# Substitutions in a minibinder designed against CinA

The target was the damage-inducible protein CinA from Alphaproteobacteria, represented by a sequence that may cover only one of its domains. The binder was a helical miniprotein of 65 residues.

Target sequence: MTTNADDLIEHLTETGKTLCTVESCTGGLVFSTLTAVAGASAVLDRGFITYSNQAKQDMVGVTPETLARFGAVSQQTAAEMAKGGQKTAGTDLSVSLTGIAGPGGGTPDKPLGLVWISACSEDGRQITEHHQFSGDRQQIRQAACDAAIELLQKLSAG

Starting binder sequence: MSKIEKELEKLKQELHNLFIRLAYMQDKAESAGDYDNPYYKKNIAYYREEIEKTEKAIAELEKLQ

Predicted starting complex, target first:
Amino acid sequence: MTTNADDLIEHLTETGKTLCTVESCTGGLVFSTLTAVAGASAVLDRGFITYSNQAKQDMVGVTPETLARFGAVSQQTAAEMAKGGQKTAGTDLSVSLTGIAGPGGGTPDKPLGLVWISACSEDGRQITEHHQFSGDRQQIRQAACDAAIELLQKLSAG
Amino acid sequence: MSKIEKELEKLKQELHNLFIRLAYMQDKAESAGDYDNPYYKKNIAYYREEIEKTEKAIAELEKLQ
């Protein structure tokens, strides 16, 4: 049985595209999931684990203004994470994730389970979306990982 | 560099530093899960006020150019 990760790696291999990930709440789970696919080294360049606001700034160039105005879990931060990762790594595609996996960290405006995901393509297209996932910390992290892979499939098909 | 240009550069550096400090305090509040904590709330409000003041000072000097 093939997975979405298997299909993504196969497609990117066939089209000659490279990919990086920029992860916060998922802690490297997306990159790890993709490396489990045989042949992934033809596609995957690197994963950035931007777990703190400082790391988002240092590693992928998220601006302090964006973080201060919109917070780490926001459309703007996710978009900058993906664009910054793509620019730094020089890859055809990137995907970023920032969110609240719990058990704490939620607010009325940004509830537990909120995850922003952004994907960039070298042709200038970018899709940024959010999800409200249910479950415990591991379930939220896994759902975010699955959604990121689906978003990359969607972006790479167009 | 003119006197106005030097002052603008100084204010823009101060503004950048204020954003860094605000982002840091917000990160701490988020990690603690407690944006309503009076300590974090007070510091976040302070930095937002200082940012507003600095932005206004920059705008006024830019009118002189």

The site on CinA comprised the helical residues Asn53, Gln54, Gln57, Pro64, Glu65, Leu67, Ala68 and Arg69, together with the loop residues Ser52 and Gly71. All structures and binding outcomes described here were computed rather than measured. The starting design could not be placed on the target with confidence, and each round applied substitutions to the best design so far.

## Round 1: A23M/D27L/E30L

Set against the starting design, A23M/D27L/E30L was predicted to bind worse and was discarded. It added hydrophobic side chains along helix 1 of the binder and removed two negative charges. Neither design had a reliable placement, so contacts could not explain the difference.

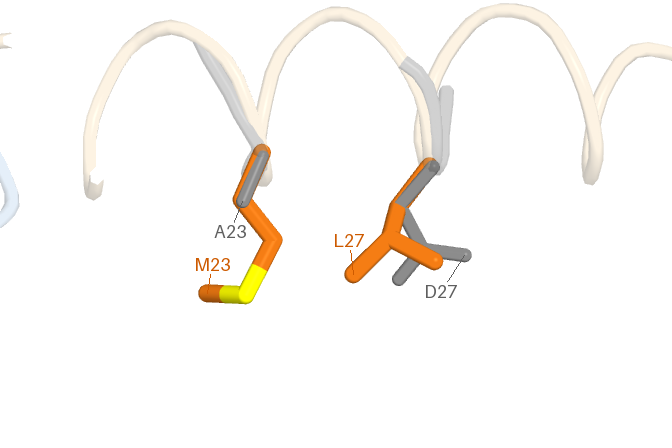
Close-up of A23M and D27L with the old binder laid onto the new pose, old side chains in gray and new ones in orange; target residues, blue in these views, are too distant to appear. Throughout, dashed lines are the polar contacts of just the one model drawn; the description keeps to bonds found in a majority of the models.

## Round 2: L22T/D27A

The L22T/D27A variant was expected to bind less strongly than the starting design and was not kept. Both helix 1 side chains became smaller, and position 27 lost its charge. The binding geometry remained unresolved.

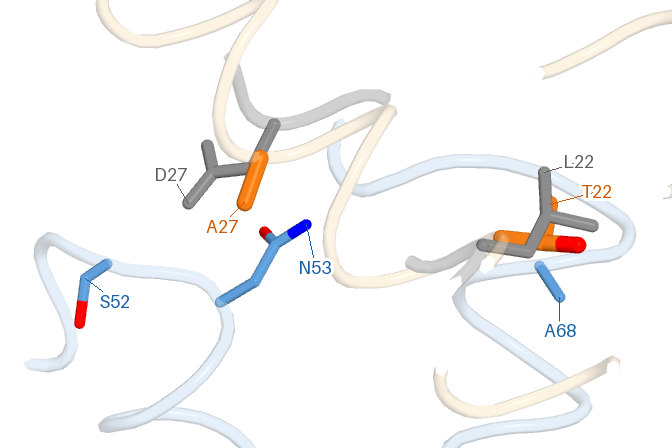
Close-up of D27A and L22T with target Ser52, Asn53 and Ala68.

## Round 3: I20D/D27Y/E30S

The combination I20D/D27Y/E30S was predicted to hurt binding and was rejected. On helix 1, it introduced a carboxylate at position 20 and replaced two others with tyrosine and serine. No dependable contacts were available to interpret the result.

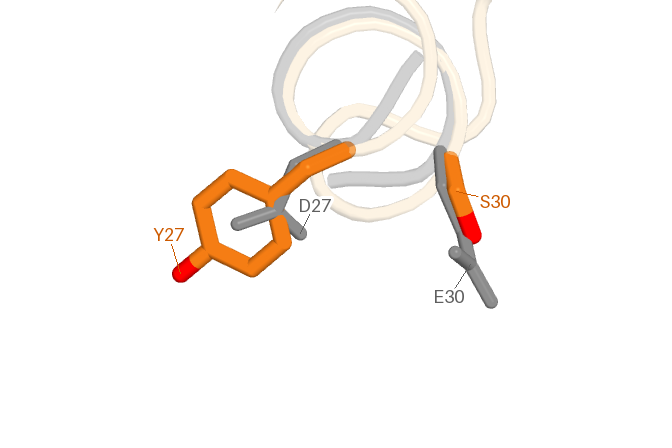
Close-up of D27Y and E30S, the old binder laid onto the new pose, with no target residue in range.

## Round 4: F19I/G33K

The F19I/G33K variant was dropped, its modelled binding being weaker than that of the starting design. It removed an aromatic ring from helix 1 and replaced a flexible loop glycine with lysine. Its position on CinA was again uncertain.

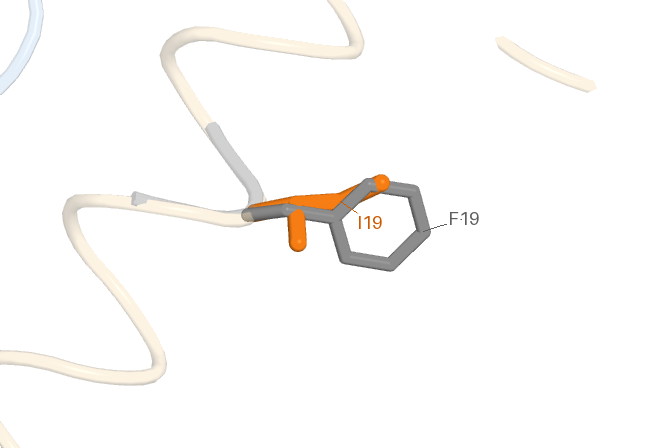
Close-up of F19I, the old binder laid onto the new pose, with no target residue in range.

## Round 5: H16Y

After H16Y, the binder was predicted to hold the target more tightly, and this variant became the best design so far. The complex could now be modelled confidently, with Tyr16 of helix 1 resting against target Pro64. Aromatic rings often stack favorably on proline, and tyrosine may have offered a better face than the smaller histidine.

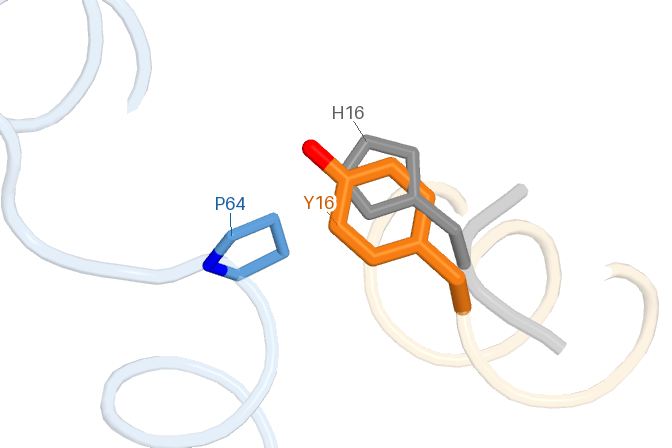
Close-up of H16Y with target Pro64.

## Round 6: Y16F/D27H

Judged against the best design so far, the predicted hold of Y16F/D27H was far looser, and the variant was discarded. Binder Tyr16 had contacted target Pro64, while binder Asp27 had lain against target Asn53 and hydrogen-bonded to its backbone. The variant had no reliable placement. Because phenylalanine retained a ring, loss of the carboxylate was a plausible cause, although a role for the tyrosine hydroxyl could not be excluded.

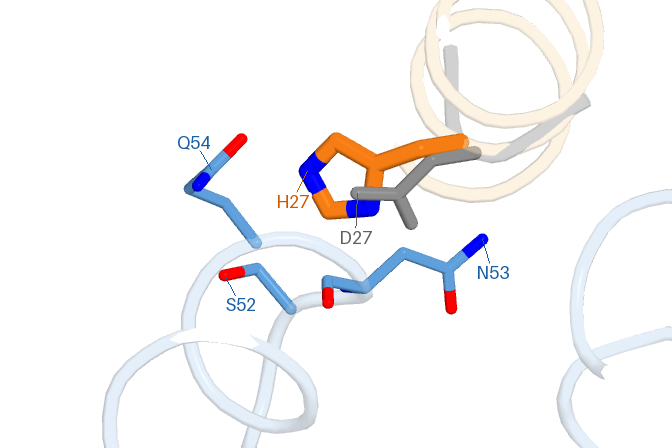
Close-up of D27H with target Ser52, Asn53 and Gln54, the variant laid onto the earlier pose.

## Round 7: E55D

Relative to the best design so far, E55D improved predicted binding and was carried forward. This helix 2 residue formed a salt bridge with target Arg69 both before and after it was shortened. Elsewhere, binder Asp27 gained a hydrogen bond to the backbone of target Gln54, while binder Gln26 lost one to the backbone of target Ala68. The shorter side chain may have let the binder settle in a somewhat different position.

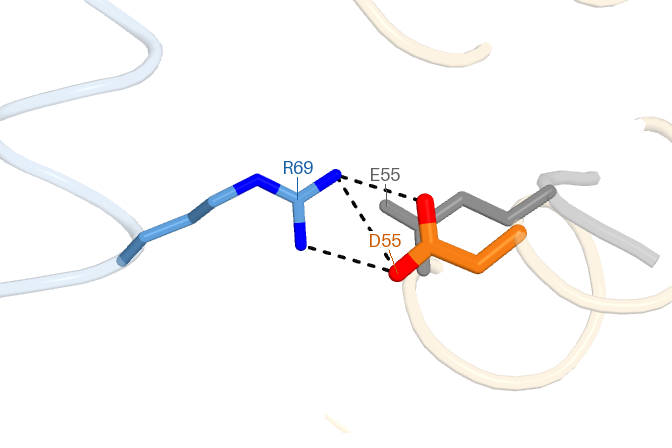
Close-up of E55D with target Arg69.

## Round 8: L22K

The L22K variant was computed to bind far less strongly than the best design so far and was set aside. Leu22 of helix 1 had rested on target Ala68, whereas with lysine the binder could no longer be positioned confidently. This version of the interface may have relied on the nonpolar contact made by leucine.

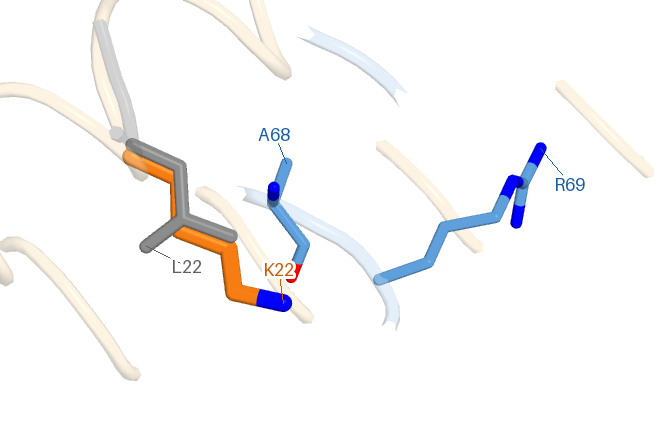
Close-up of L22K with target Ala68 and Arg69, the variant laid onto the earlier pose.

## Round 9: L22F/D55Q

Together, L22F/D55Q were predicted to hurt binding severely and were rejected. A bulky ring replaced the leucine beside target Ala68, and a neutral amide replaced the salt-bridge partner of target Arg69. The binding geometry became uncertain, possibly through crowding, loss of the charge pair, or both.

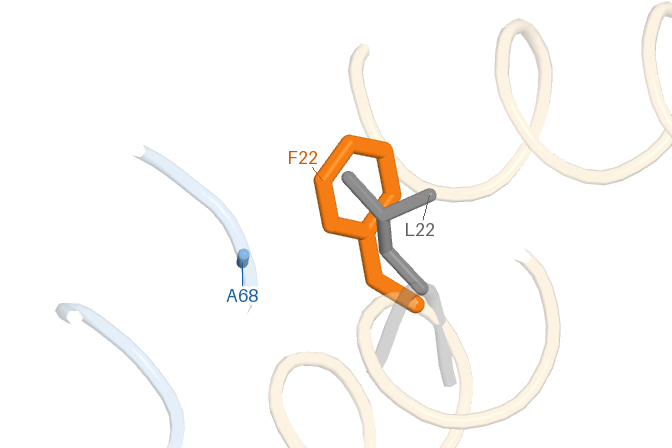
Close-up of L22F with target Ala68.

## Round 10: A23V/S31M

The A23V/S31M variant was kept, its modelled binding being far stronger than that of the best design so far. Ala23 of helix 1 had hydrogen-bonded to target Asn53 through its own backbone, whereas Val23 nestled against target Asn53, Leu67 and Ala68. Binder position 31 made no persistent contact with either side chain. Better filling of a largely nonpolar patch by valine was the likelier explanation, though the substitutions were not tested separately.

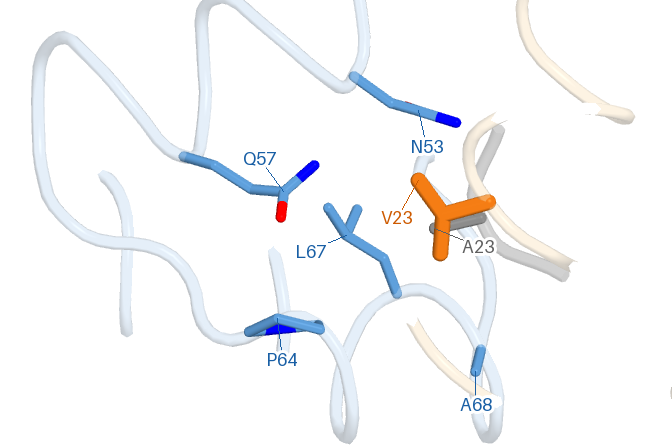
Close-up of A23V with target Asn53, Gln57, Pro64, Leu67 and Ala68.

## Round 11: L15Q/F19A/D27E

After L15Q/F19A/D27E, the binder was expected to hold the target far more loosely, and the variant was discarded. On helix 1, Leu15 had only grazed target Arg69, but Phe19 had covered target Pro64, Glu65, Ala68 and Arg69. Binder Asp27 had hydrogen-bonded to target Asn53 and to the backbone of Asn53 and Gln54. Removing the ring or lengthening the carboxylate side chain could each have explained why no reliable placement remained.

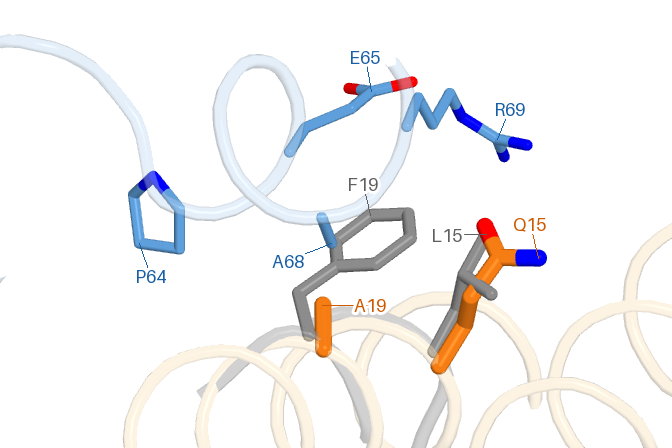
Close-up of F19A and L15Q with target Pro64, Glu65, Ala68 and Arg69, the variant laid onto the earlier pose.

## Round 12: Q26M/N37L

Judged against the best design so far, the predicted hold of Q26M/N37L was firmer, and both substitutions were retained. Gln26 of helix 1 had brushed target Leu67, and Met26 lightly touched target Asn53, Leu67 and Gly71. Position 37, in helix 2, had no lasting target contact before or after. Binder Val23 also gained contact with target Pro64, suggesting a closer fit that could not be assigned to either substitution alone.

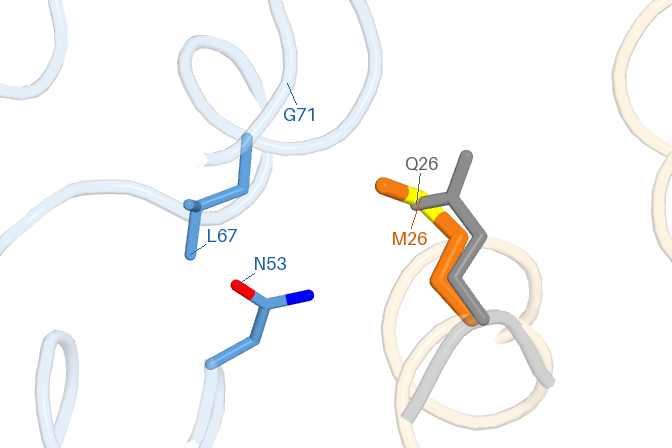
Close-up of Q26M with target Asn53, Leu67 and Gly71.

## Round 13: F19K

Compared with the best design so far, F19K was far worse in predicted binding and was rejected. The binder's phenylalanine had spanned target Pro64, Glu65, Ala68 and Arg69, and without it the complex could not be modelled confidently. A narrow, flexible lysine probably could not replace the ring's broad surface, and its charge may have been unwelcome near Arg69.

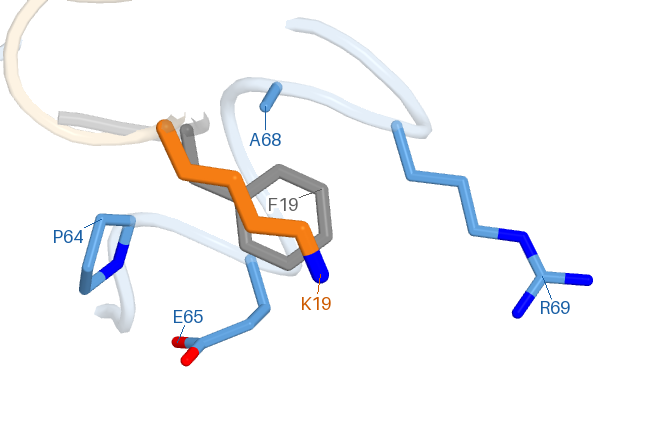
Close-up of F19K with target Pro64, Glu65, Ala68 and Arg69.

## Round 14: I20K/L22K/E30D

The I20K/L22K/E30D variant was computed to bind more strongly and became the best design so far. On helix 1, Lys20 preserved the contact that isoleucine had made with target Pro64. Lys22 still lay against target Ala68 and added a hydrogen bond to its backbone, while position 30 remained without a stable contact. Lysine can pack through its hydrocarbon stem and donate a hydrogen bond through its amine. Since L22K alone had fared badly in round 8, its acceptance here presumably depended on the accompanying or intervening substitutions.

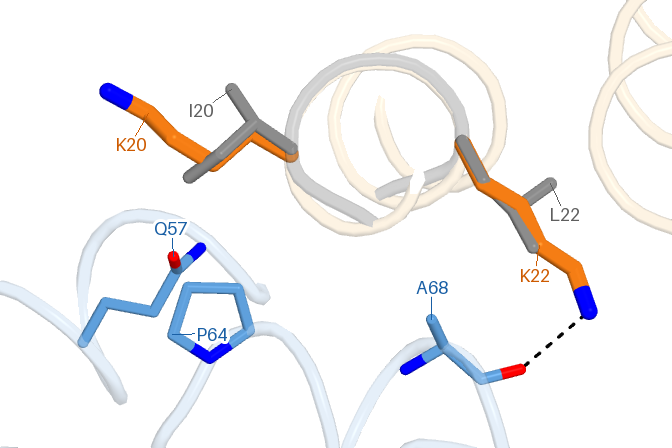
Close-up of I20K and L22K with target Gln57, Pro64 and Ala68.

## Round 15: F19S

The F19S substitution was predicted to hurt binding and was not kept. Binder Ser19 still touched target Pro64 and Glu65 but no longer reached Ala68 or Arg69. Binder Leu15 and Tyr16 gained contacts with target Glu65, which apparently did not compensate for the surface left uncovered.

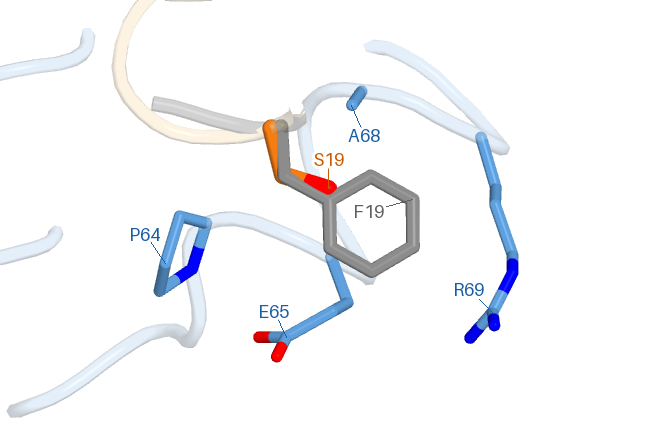
Close-up of F19S with target Pro64, Glu65, Ala68 and Arg69.

## Round 16: K20V/K22V/D27N

The K20V/K22V/D27N variant was dropped, as its modelled binding was weaker than that of the best design so far. The two valines kept the contacts with target Pro64 and Ala68, but position 22 lost its hydrogen bond. Binder Asn27 retained a hydrogen bond to target Asn53, while losing those to the backbone of Asn53 and Gln54 and the packing against Ser52 and Asn53.

Binder Val23 also lost contact with target Asn53. Binder Met26 settled against target Leu67, and binder Arg48 hydrogen-bonded to the backbone of target Ala68, but these gains seemed insufficient to offset the thinner polar network.

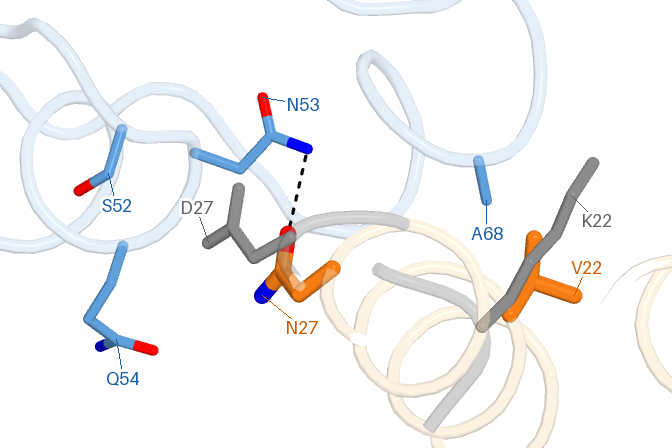
Close-up of D27N and K22V with target Ser52, Asn53, Gln54 and Ala68.

## Round 17: M26F

After M26F, the binder was predicted to hold the target more loosely than the best design so far, and methionine was retained. Both side chains only skimmed target Asn53, Leu67 and Ala68, and phenylalanine lost a faint contact with target Gly71. A rigid ring may have suited this edge less well, but such marginal contacts explained little.

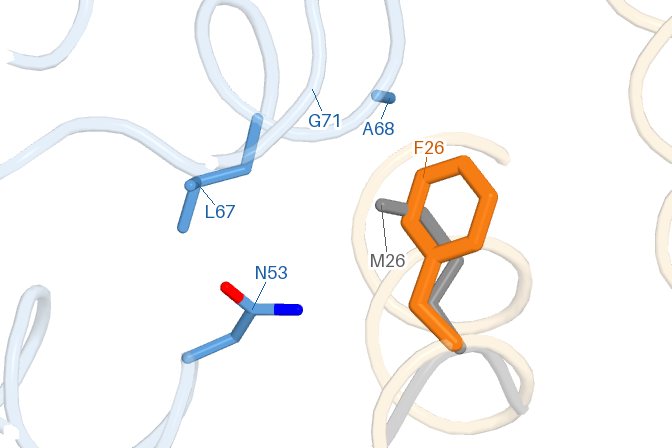
Close-up of M26F with target Asn53, Leu67, Ala68 and Gly71.

## Round 18: F19L/K22Q/V23I

Judged against the best design so far, the predicted hold of F19L/K22Q/V23I was far looser, and the variant was rejected. Its placement on CinA was unreliable. The substitutions had removed the binder's ring over target Pro64, Glu65, Ala68 and Arg69, replaced the lysine bonded to target Ala68, and enlarged the valine beside target Leu67. Their individual effects could not be separated.

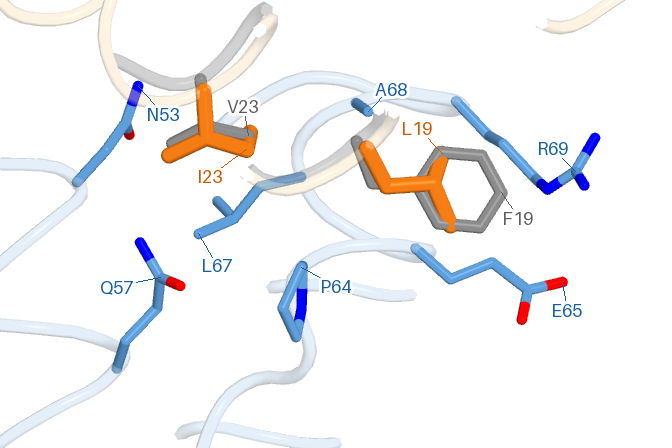
Close-up of V23I and F19L with target Asn53, Gln57, Pro64, Glu65, Leu67, Ala68 and Arg69.

## The final design and the preferences of the site

The best design overall came from round 14 and carried H16Y/I20K/L22K/A23V/Q26M/E30D/S31M/N37L/E55D. Its interface was modelled confidently, and its predicted binding was far better than that of the starting design.

Final binder sequence: MSKIEKELEKLKQELYNLFKRKVYMMDKADMAGDYDLPYYKKNIAYYREEIEKTDKAIAELEKLQ

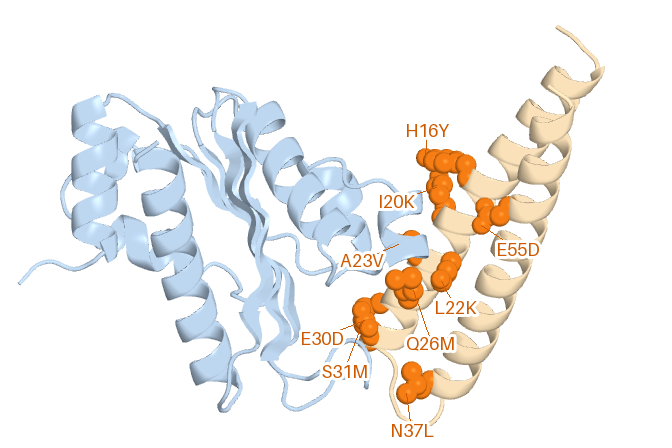
The whole final complex, with the target in pale blue, the binder in pale orange and side chains that differ from the start as orange spheres.

The predictions favored a binder whose first helix covered the target surface around Pro64, Leu67 and Ala68. Binder Tyr16 supplied a ring against Pro64, Phe19 a broad aromatic face extending to Arg69, and Val23 a compact nonpolar side chain between them and Asn53. Lysines at binder positions 20 and 22 flanked this core, although Lys22 was favored only in the later context. At binder position 26, methionine was preferred to phenylalanine.

Two binder aspartates provided the polar anchors. Asp27 hydrogen-bonded to the backbone of target Asn53 and Gln54, and Asp55 paired with target Arg69, where it was preferred to glutamate. Every variant that replaced Asp27 was predicted to bind worse, though each also carried other substitutions. The predictions therefore argued for keeping both short carboxylates and, most directly, against placing a small polar or positively charged side chain at binder position 19.